# A minibinder against a putative quinol monooxygenase from Vibrio

The surface covered by this binder centred on an exposed β-strand near the C-terminus of the target, a putative quinol monooxygenase from Vibrio. Along that strand, two glutamates gave way to leucine, serine, tryptophan and arginine. All structures and binding effects described here were computed, and none was measured.

Target sequence: MTTKTVVARIYANSKHTKLVEKSLQKLSQKVLNKEPGVLEYRLHRDSEIPNLYVMIESYENEEAFQHHLNTEHLKIFQKEIEGKLEELSWRELTPV

Starting sequence of the 69-residue binder: MIVERIGDYLVILIRPSPDSPPEHIVRRIGDDPNDSLDDLIRDLVRRFPDAEPIVIANLIVRLRMLVPR

Predicted complex (target, then binder):
């Protein structure tokens, strides 16, 4: 069993920060409620950059991560924030 | 390495060094694509100070090919 960890940076356009934050909060709730393979899905705001959010994600395995990528609630989120981000970036980590 | 332009976005997948995890970046290109590219390159250099120089150089070349001056 190999846990998958993802750290995502969501840099919102300043005009849409409140909407992006609400969309991220709603996404987090749906992920935790509907995806049993998700071990952690915690939204953070950067301490210095007000438009920058960080999602800390942990999945039981690769299959759980792939399932997450195909959920309807993620697709809805992507449509809600379309055109409202300056950058989305992430990296995948393996625990040591 | 993946470096693509899809509409108003640059889509990047790189491994900055052999020991680094892969980085995925989707970055919006603003109204001035050359200024947006210059900002992105500066940010990437700062964000990955331990990246292998050849990886950064190749990334810059590929990015500039997508947004010619």
């Amino acid at each position: 069993m190999t846990t998958k960890t993802v750290v995502a940076r969501i840099y919102a356009n300043s005009k849409h920060t409140k909407l992006v934050e609400k969309s991220l909060q709603k996404l987090s709730q749906k992920v935790l409620n509907k995806e049993p393979g998700v071990l952690e899905y915690r939204l953070h705001r950067d301490s210095e950059i007000p438009n920058l959010y960080v999602m800390i994600e942990s999945y039981e395995n690769e299959e759980a991560f792939q399932h997450h990528l195909n959920t309807e609630h993620l697709k809805i989120f992507q449509k809600e924030i379309e055109g409202k981000l300056e950058e989305l970036s992430w990296r995948e980590l393996t625990p040591v | 390495m993946i470096v693509e332009r899809i509409g108003d976005y640059l889509v990047i997948l790189i491994r900055p060094s052999p020991d680094s995890p892969p980085e995925h970046i989707v970055r919006r290109i603003g109204d001035d694509p050359n200024d947006s590219l210059d900002d992105l390159i500066r940010d990437l250099v700062r964000r990955f100070p331990d990246a292998e120089p050849i990886v950064i150089a190749n990334l810059i070349v590929r990015l500039r090919m997508l947004v010619p001056r």

At the start, the binder's third strand paired with the target's: binder H24, V26 and R28 made backbone hydrogen bonds to target W90, L88 and E86, respectively. Salt bridges joined binder E23 to target R91, binder R27 and R47 to target E87, and binder R28 to target E86. Each mutant carried changes to the binder and was compared with the reference, the best design up to that point.

## The third strand and the binder's helices

The first mutant combined I25→K and M65→F, and it scored below the reference. Binder I25 had rested against target E87 and S89, while M65, in the second helix, had no consistent contact. The model could not place the mutant reliably, so neither change could be singled out.

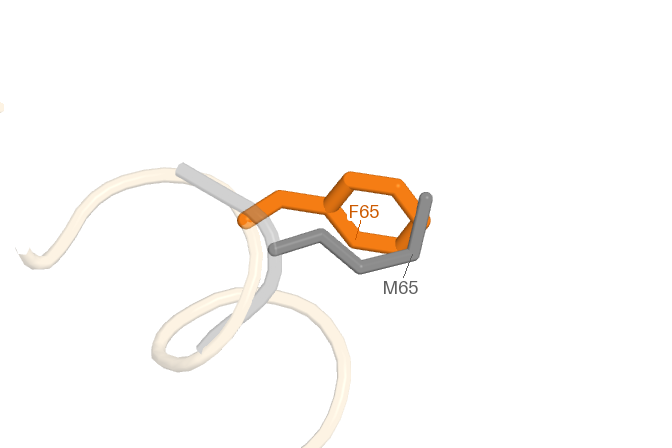
M65→F on the reference pose, with no target residue near enough to draw; close-ups show old side chains in gray, new ones in orange and target residues in blue. Throughout, dashed lines are the polar contacts of just the one model drawn; the discussion ignores those that don't recur across predictions.

With Y9→Q, E23→L, R28→E and R47→Y, predicted affinity fell. The last three changes replaced salt-bridging residues, and binder E28 would have put a negative charge beside target E86. Poorer charge matching was a plausible cause, although the binding mode was too uncertain to confirm it.

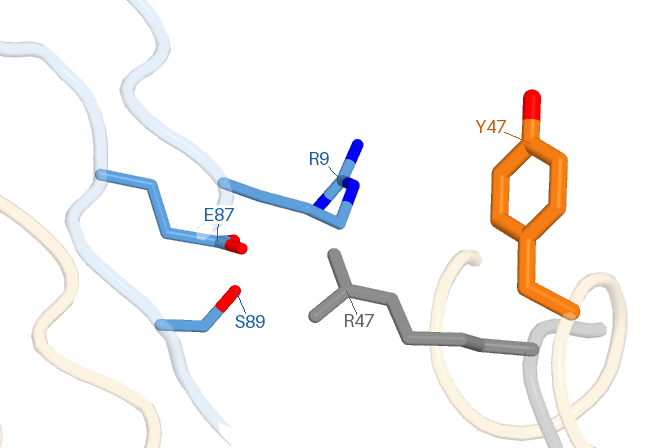
R47→Y on the reference pose, with target R9, E87 and S89.

A mutant with D8→S, P22→Y, H24→I and R47→K scored about level with the reference and was not kept. Binder I24 lost the histidine's hydrogen bonds to target W90, and K47 made no lasting contact. The binder also shifted, bringing its R62 against target L88 and W90 and its M65 against target Q78. These gains on the helix may have offset the losses.

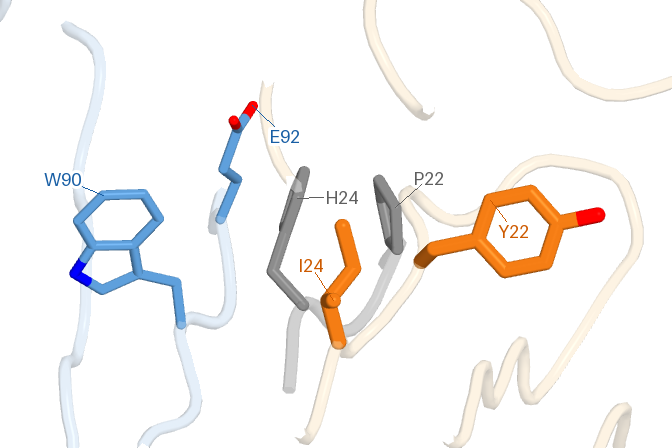
H24→I and P22→Y, with target W90 and E92.

The combination of P22→Y, H24→Y, V45→I and L66→V outperformed the reference in silico and replaced it. Both binder tyrosines only grazed the target around W90, and I45 stayed out of the interface. Binder V66, unlike the leucine before it, settled against target L85, E86 and E87. That contact may have helped, but its share among four changes was unknown.

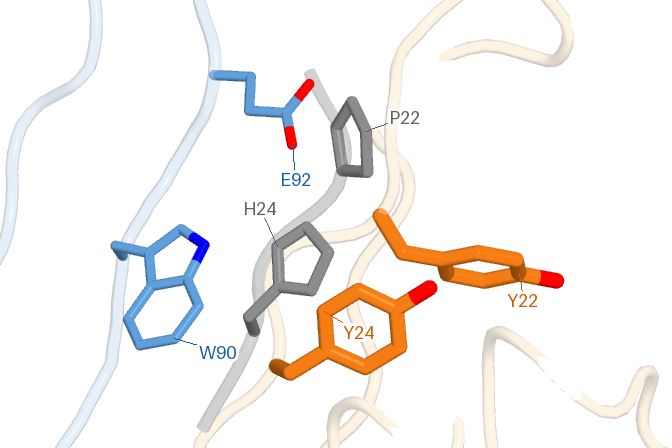
H24→Y and P22→Y beside target W90 and E92.

Next came I25→K with R62→I, and predicted affinity rose sharply, making this mutant the reference. Both positions kept their partners: binder K25 lay on target E87 and S89, and I62 on target L88 and W90. Lysine probably suited the acidic, polar patch, and isoleucine the hydrophobic one, though neither was tested alone. More of the binder's helix also engaged, with N58, V61 and M65 reaching target W90, L69 and L74, respectively.

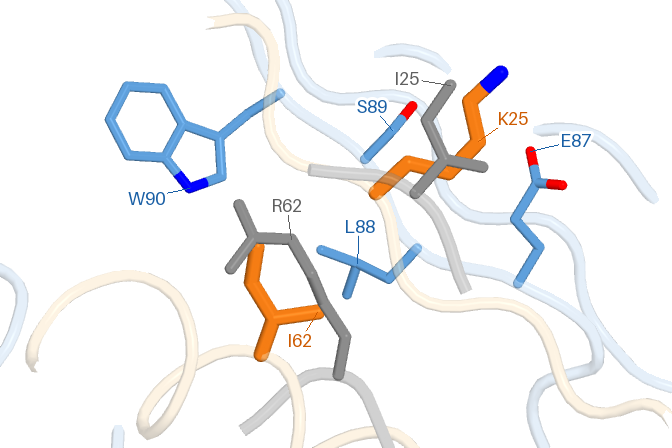
I25→K and R62→I, with target E87, L88, S89 and W90.

## The middle of the paired strand

Reversing one of those changes, K25→I, together with R27→N, gave a mutant that was far inferior by the score. Both binder positions still touched target E87, but N27 could not form the arginine's salt bridge. Removing two positive charges beside this glutamate was the likely cost.

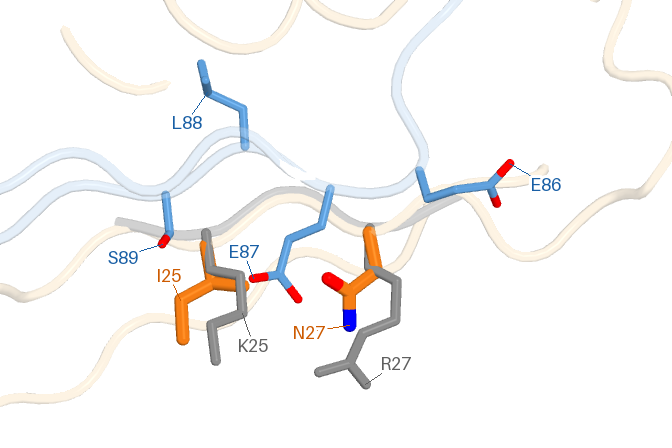
K25→I and R27→N, with target E86, E87, L88 and S89.

V26→N alone left the binder much less likely to bind, by the model. Binder V26 had shared a backbone hydrogen bond with target L88, and the mutant had no dependable placement. Asparagine offers the same backbone groups but favors strands less than valine does, so it may have unsettled the pairing.

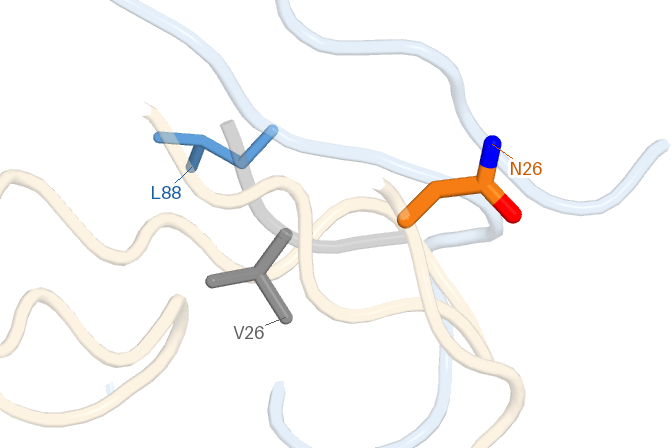
V26→N on the reference pose, next to target L88.

## The second helix, the tail and the ends of the strand

M65→F, now on its own, scored above the reference and was carried forward. Binder M65 had by then been lying among target L74, Q78, I81 and L88. Phenylalanine kept those contacts, added target F77 and made a backbone hydrogen bond with target G83, while binder R64 came against target Q78. The ring apparently filled this mostly hydrophobic pocket more fully. The first mutant had also carried F65 and K25, which suggested that their value depended on the surrounding sequence.

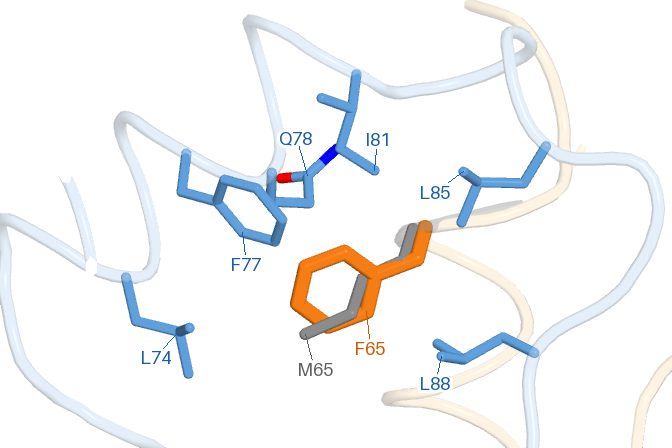
M65→F among target L74, F77, Q78, I81, L85 and L88.

For R28→K with V67→K, predicted affinity dropped steeply. Binder R28 had held target E86 through both its backbone and a salt bridge, whereas V67 only brushed target E82 and G83. Lysine preserved the charge at 28 but lacks arginine's broad hydrogen-bonding group. With no trustworthy model of the complex, the loss could have come from either change.

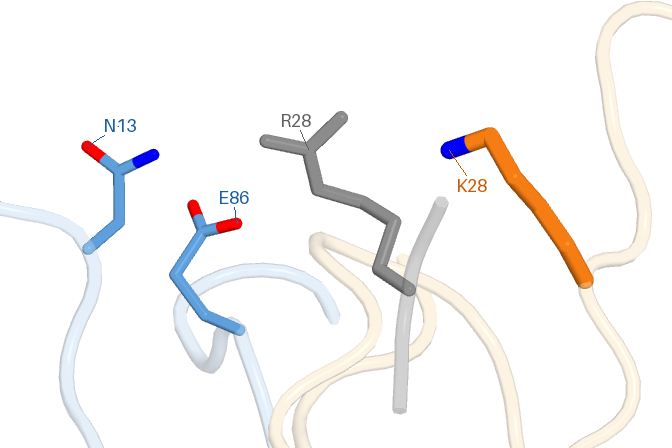
R28→K on the reference pose, with target N13 and E86.

The mutant carrying S36→D and P68→R underperformed heavily in silico. Binder S36 had made no regular contact, but P68 had sat against target G83. Proline's rigidity may have held the tail on that loop, although the mutant's position was unresolved and an effect of D36 remained possible.

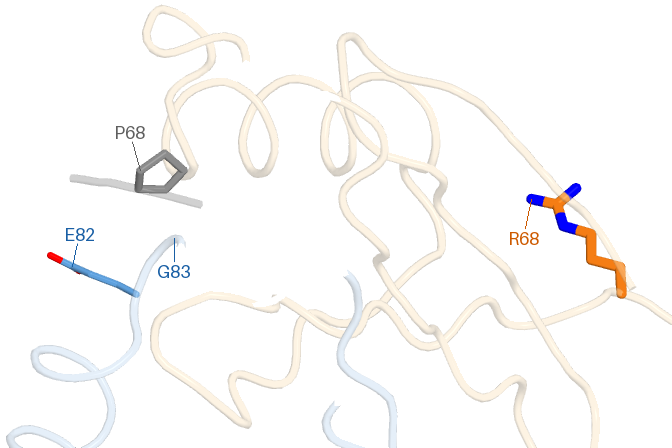
P68→R on the reference pose, with target E82 and G83.

Together, E23→N, V26→I, I62→V and R64→E scored far below the reference. These binder positions had supplied the salt bridge to target R91, the pairing with L88, packing on L88 and W90, and contact with Q78. The changes removed a charge, resized two hydrophobic side chains and reversed another charge. No credible pose emerged to separate their effects.

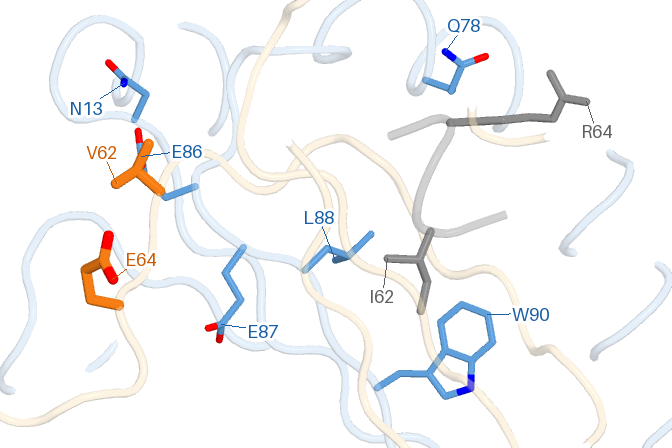
I62→V and R64→E on the reference pose, with target N13, Q78, E86, E87, L88 and W90.

E23→A paired with R69→F was also much inferior by the score. Alanine could not maintain the salt bridge to target R91, and phenylalanine removed the binder's positive side chain beside target E82. Losing favorable charges at both ends of the interface was a reasonable explanation, but the docking was uncertain.

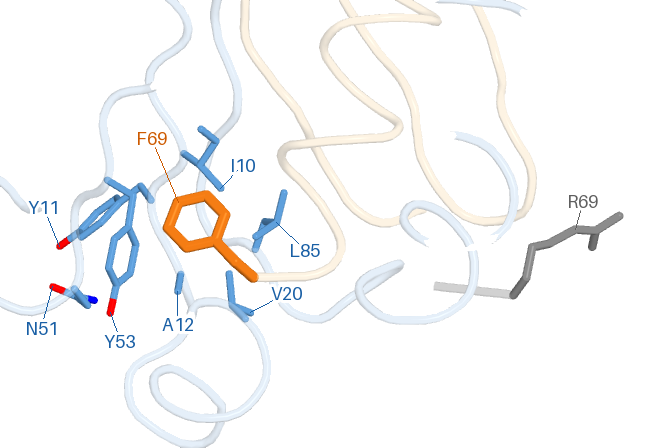
R69→F on the reference pose, with target I10, Y11, A12, V20, N51, Y53 and L85.

After R28→H and P68→T, the model judged binding far less likely. Binder H28 retained the backbone bond and packing with target E86 but lost the salt bridge, as expected of a shorter, mostly neutral side chain. Binder T68 hardly reached target G83. Three other binder contacts also disappeared: V61 with target W90, R64 with target Q78, and V66's backbone bond to target G83. The loosening thus extended beyond the changed positions.

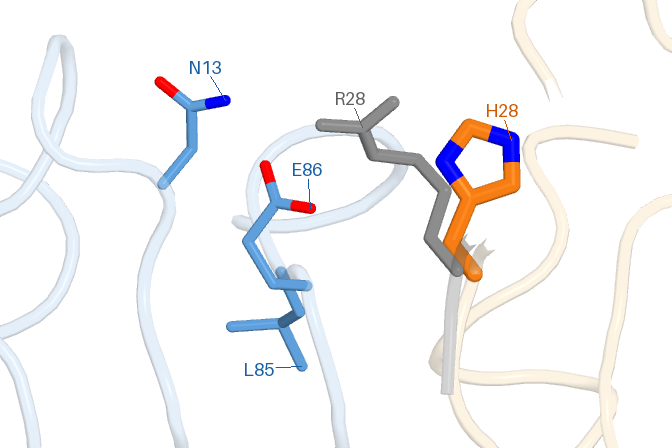
R28→H, with target N13, L85 and E86.

The single change V67→I lowered predicted affinity greatly. Binder I67 gained a backbone hydrogen bond to target G83, but V66 lost its own bond to that glycine and P68 lost its packing there. One extra carbon seemed to have rearranged the tail, and the new bond apparently did not compensate.

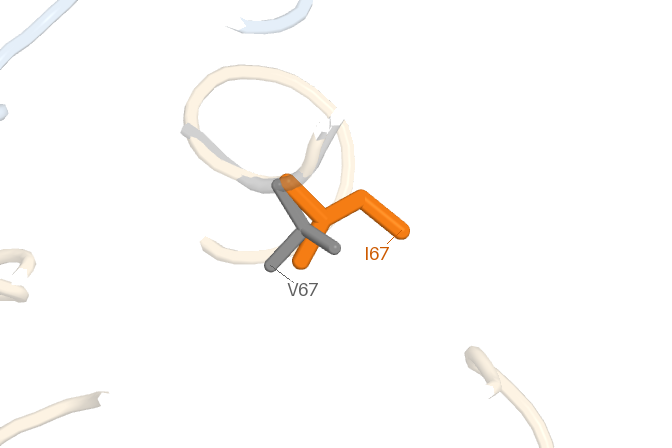
V67→I, with no target residue close enough to be drawn.

A mutant with I62→V and V66→W scored well below the reference, by a large margin. The shorter binder V62 kept target L88 but no longer reached W90. Binder W66 spread across target L85 through L88, giving up the backbone bond to G83. The pose moved: binder P68 met target E82, while binder P21, R28 and R64 lost packing on target E92, E86 and Q78. The bulky ring may have displaced the binder from its earlier fit.

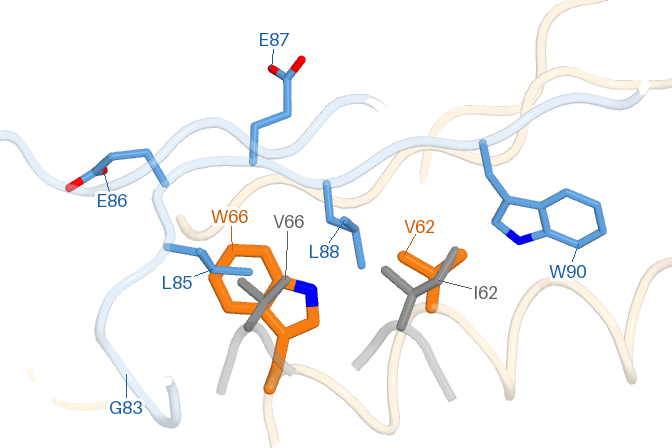
V66→W and I62→V, with target G83, L85, E86, E87, L88 and W90.

## The binder's loops and the helix face

P16→E, Y22→L, N58→S and F65→W together made binding much less likely, by the model. Binder E16 gained a salt bridge to target R91, L22 remained peripheral, and S58 still touched target W90. Binder W65 contacted the same pocket residues as phenylalanine, but backbone bonds from positions 65 and 66 to target G83 vanished, as did packing by binder V61 and R64. Tryptophan may have been too large to let the helix seat, though it was not tested alone.

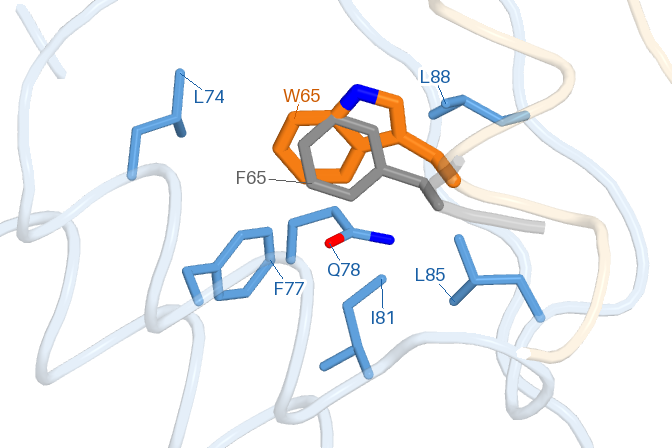
F65→W among target L74, F77, Q78, I81, L85 and L88.

D8→S by itself underperformed severely in silico. Binder D8 lay in a loop with no persistent target contact, and the mutant could not be docked with confidence. The contacts did not explain this, and the same change had appeared earlier in a mutant that scored about level.

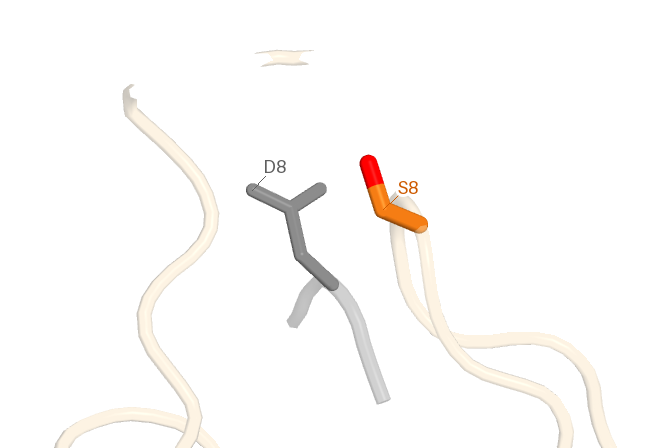
D8→S, with no target residue near enough to be drawn.

## What the predictions favor at this surface

The best design overall was the mutant that added M65→F alone. It differed from the start by P22→Y, H24→Y, I25→K, V45→I, R62→I, M65→F and L66→V, scored far above it, and had a confidently predicted interface.

Final sequence: MIVERIGDYLVILIRPSPDSPYEYKVRRIGDDPNDSLDDLIRDLIRRFPDAEPIVIANLIVILRFVVPR

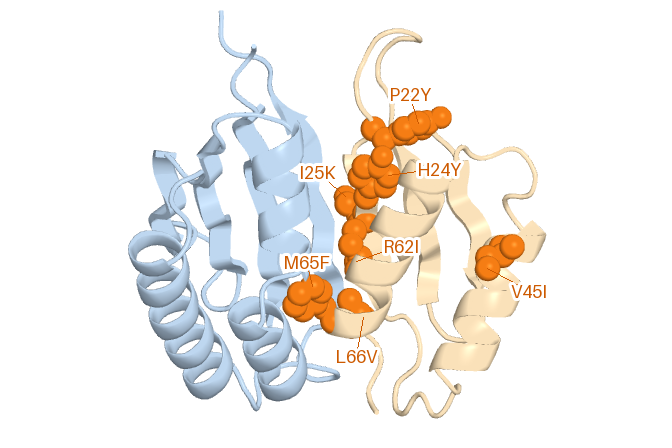
The whole final complex, with the target in pale blue, the binder in pale orange and side chains that differ from the start as orange spheres.

The predictions favored a strand paired through binder Y24, V26 and R28 with target W90, L88 and E86, keeping a strand-forming residue such as valine at 26. They also favored matched charges: binder K25 and R27 beside target E87, R28 at target E86, and E23 at target R91.

On the second helix, the model preferred hydrophobic side chains of fitting size. Binder I62 covered target L88 and W90, and F65 occupied the pocket formed by target L74, F77, Q78, I81 and L88. Binder R64 lay on target Q78, while V66, P68 and R69 held the tail along target G83 and E82.

The predictions argued against asparagine at binder 26 and isoleucine at 67, and against serine at 8 in the final sequence, each tested alone. From combined changes, and so with less certainty, they also argued against removing the salt-bridging residues, shrinking I62, replacing P68, or putting tryptophan at 65 or 66.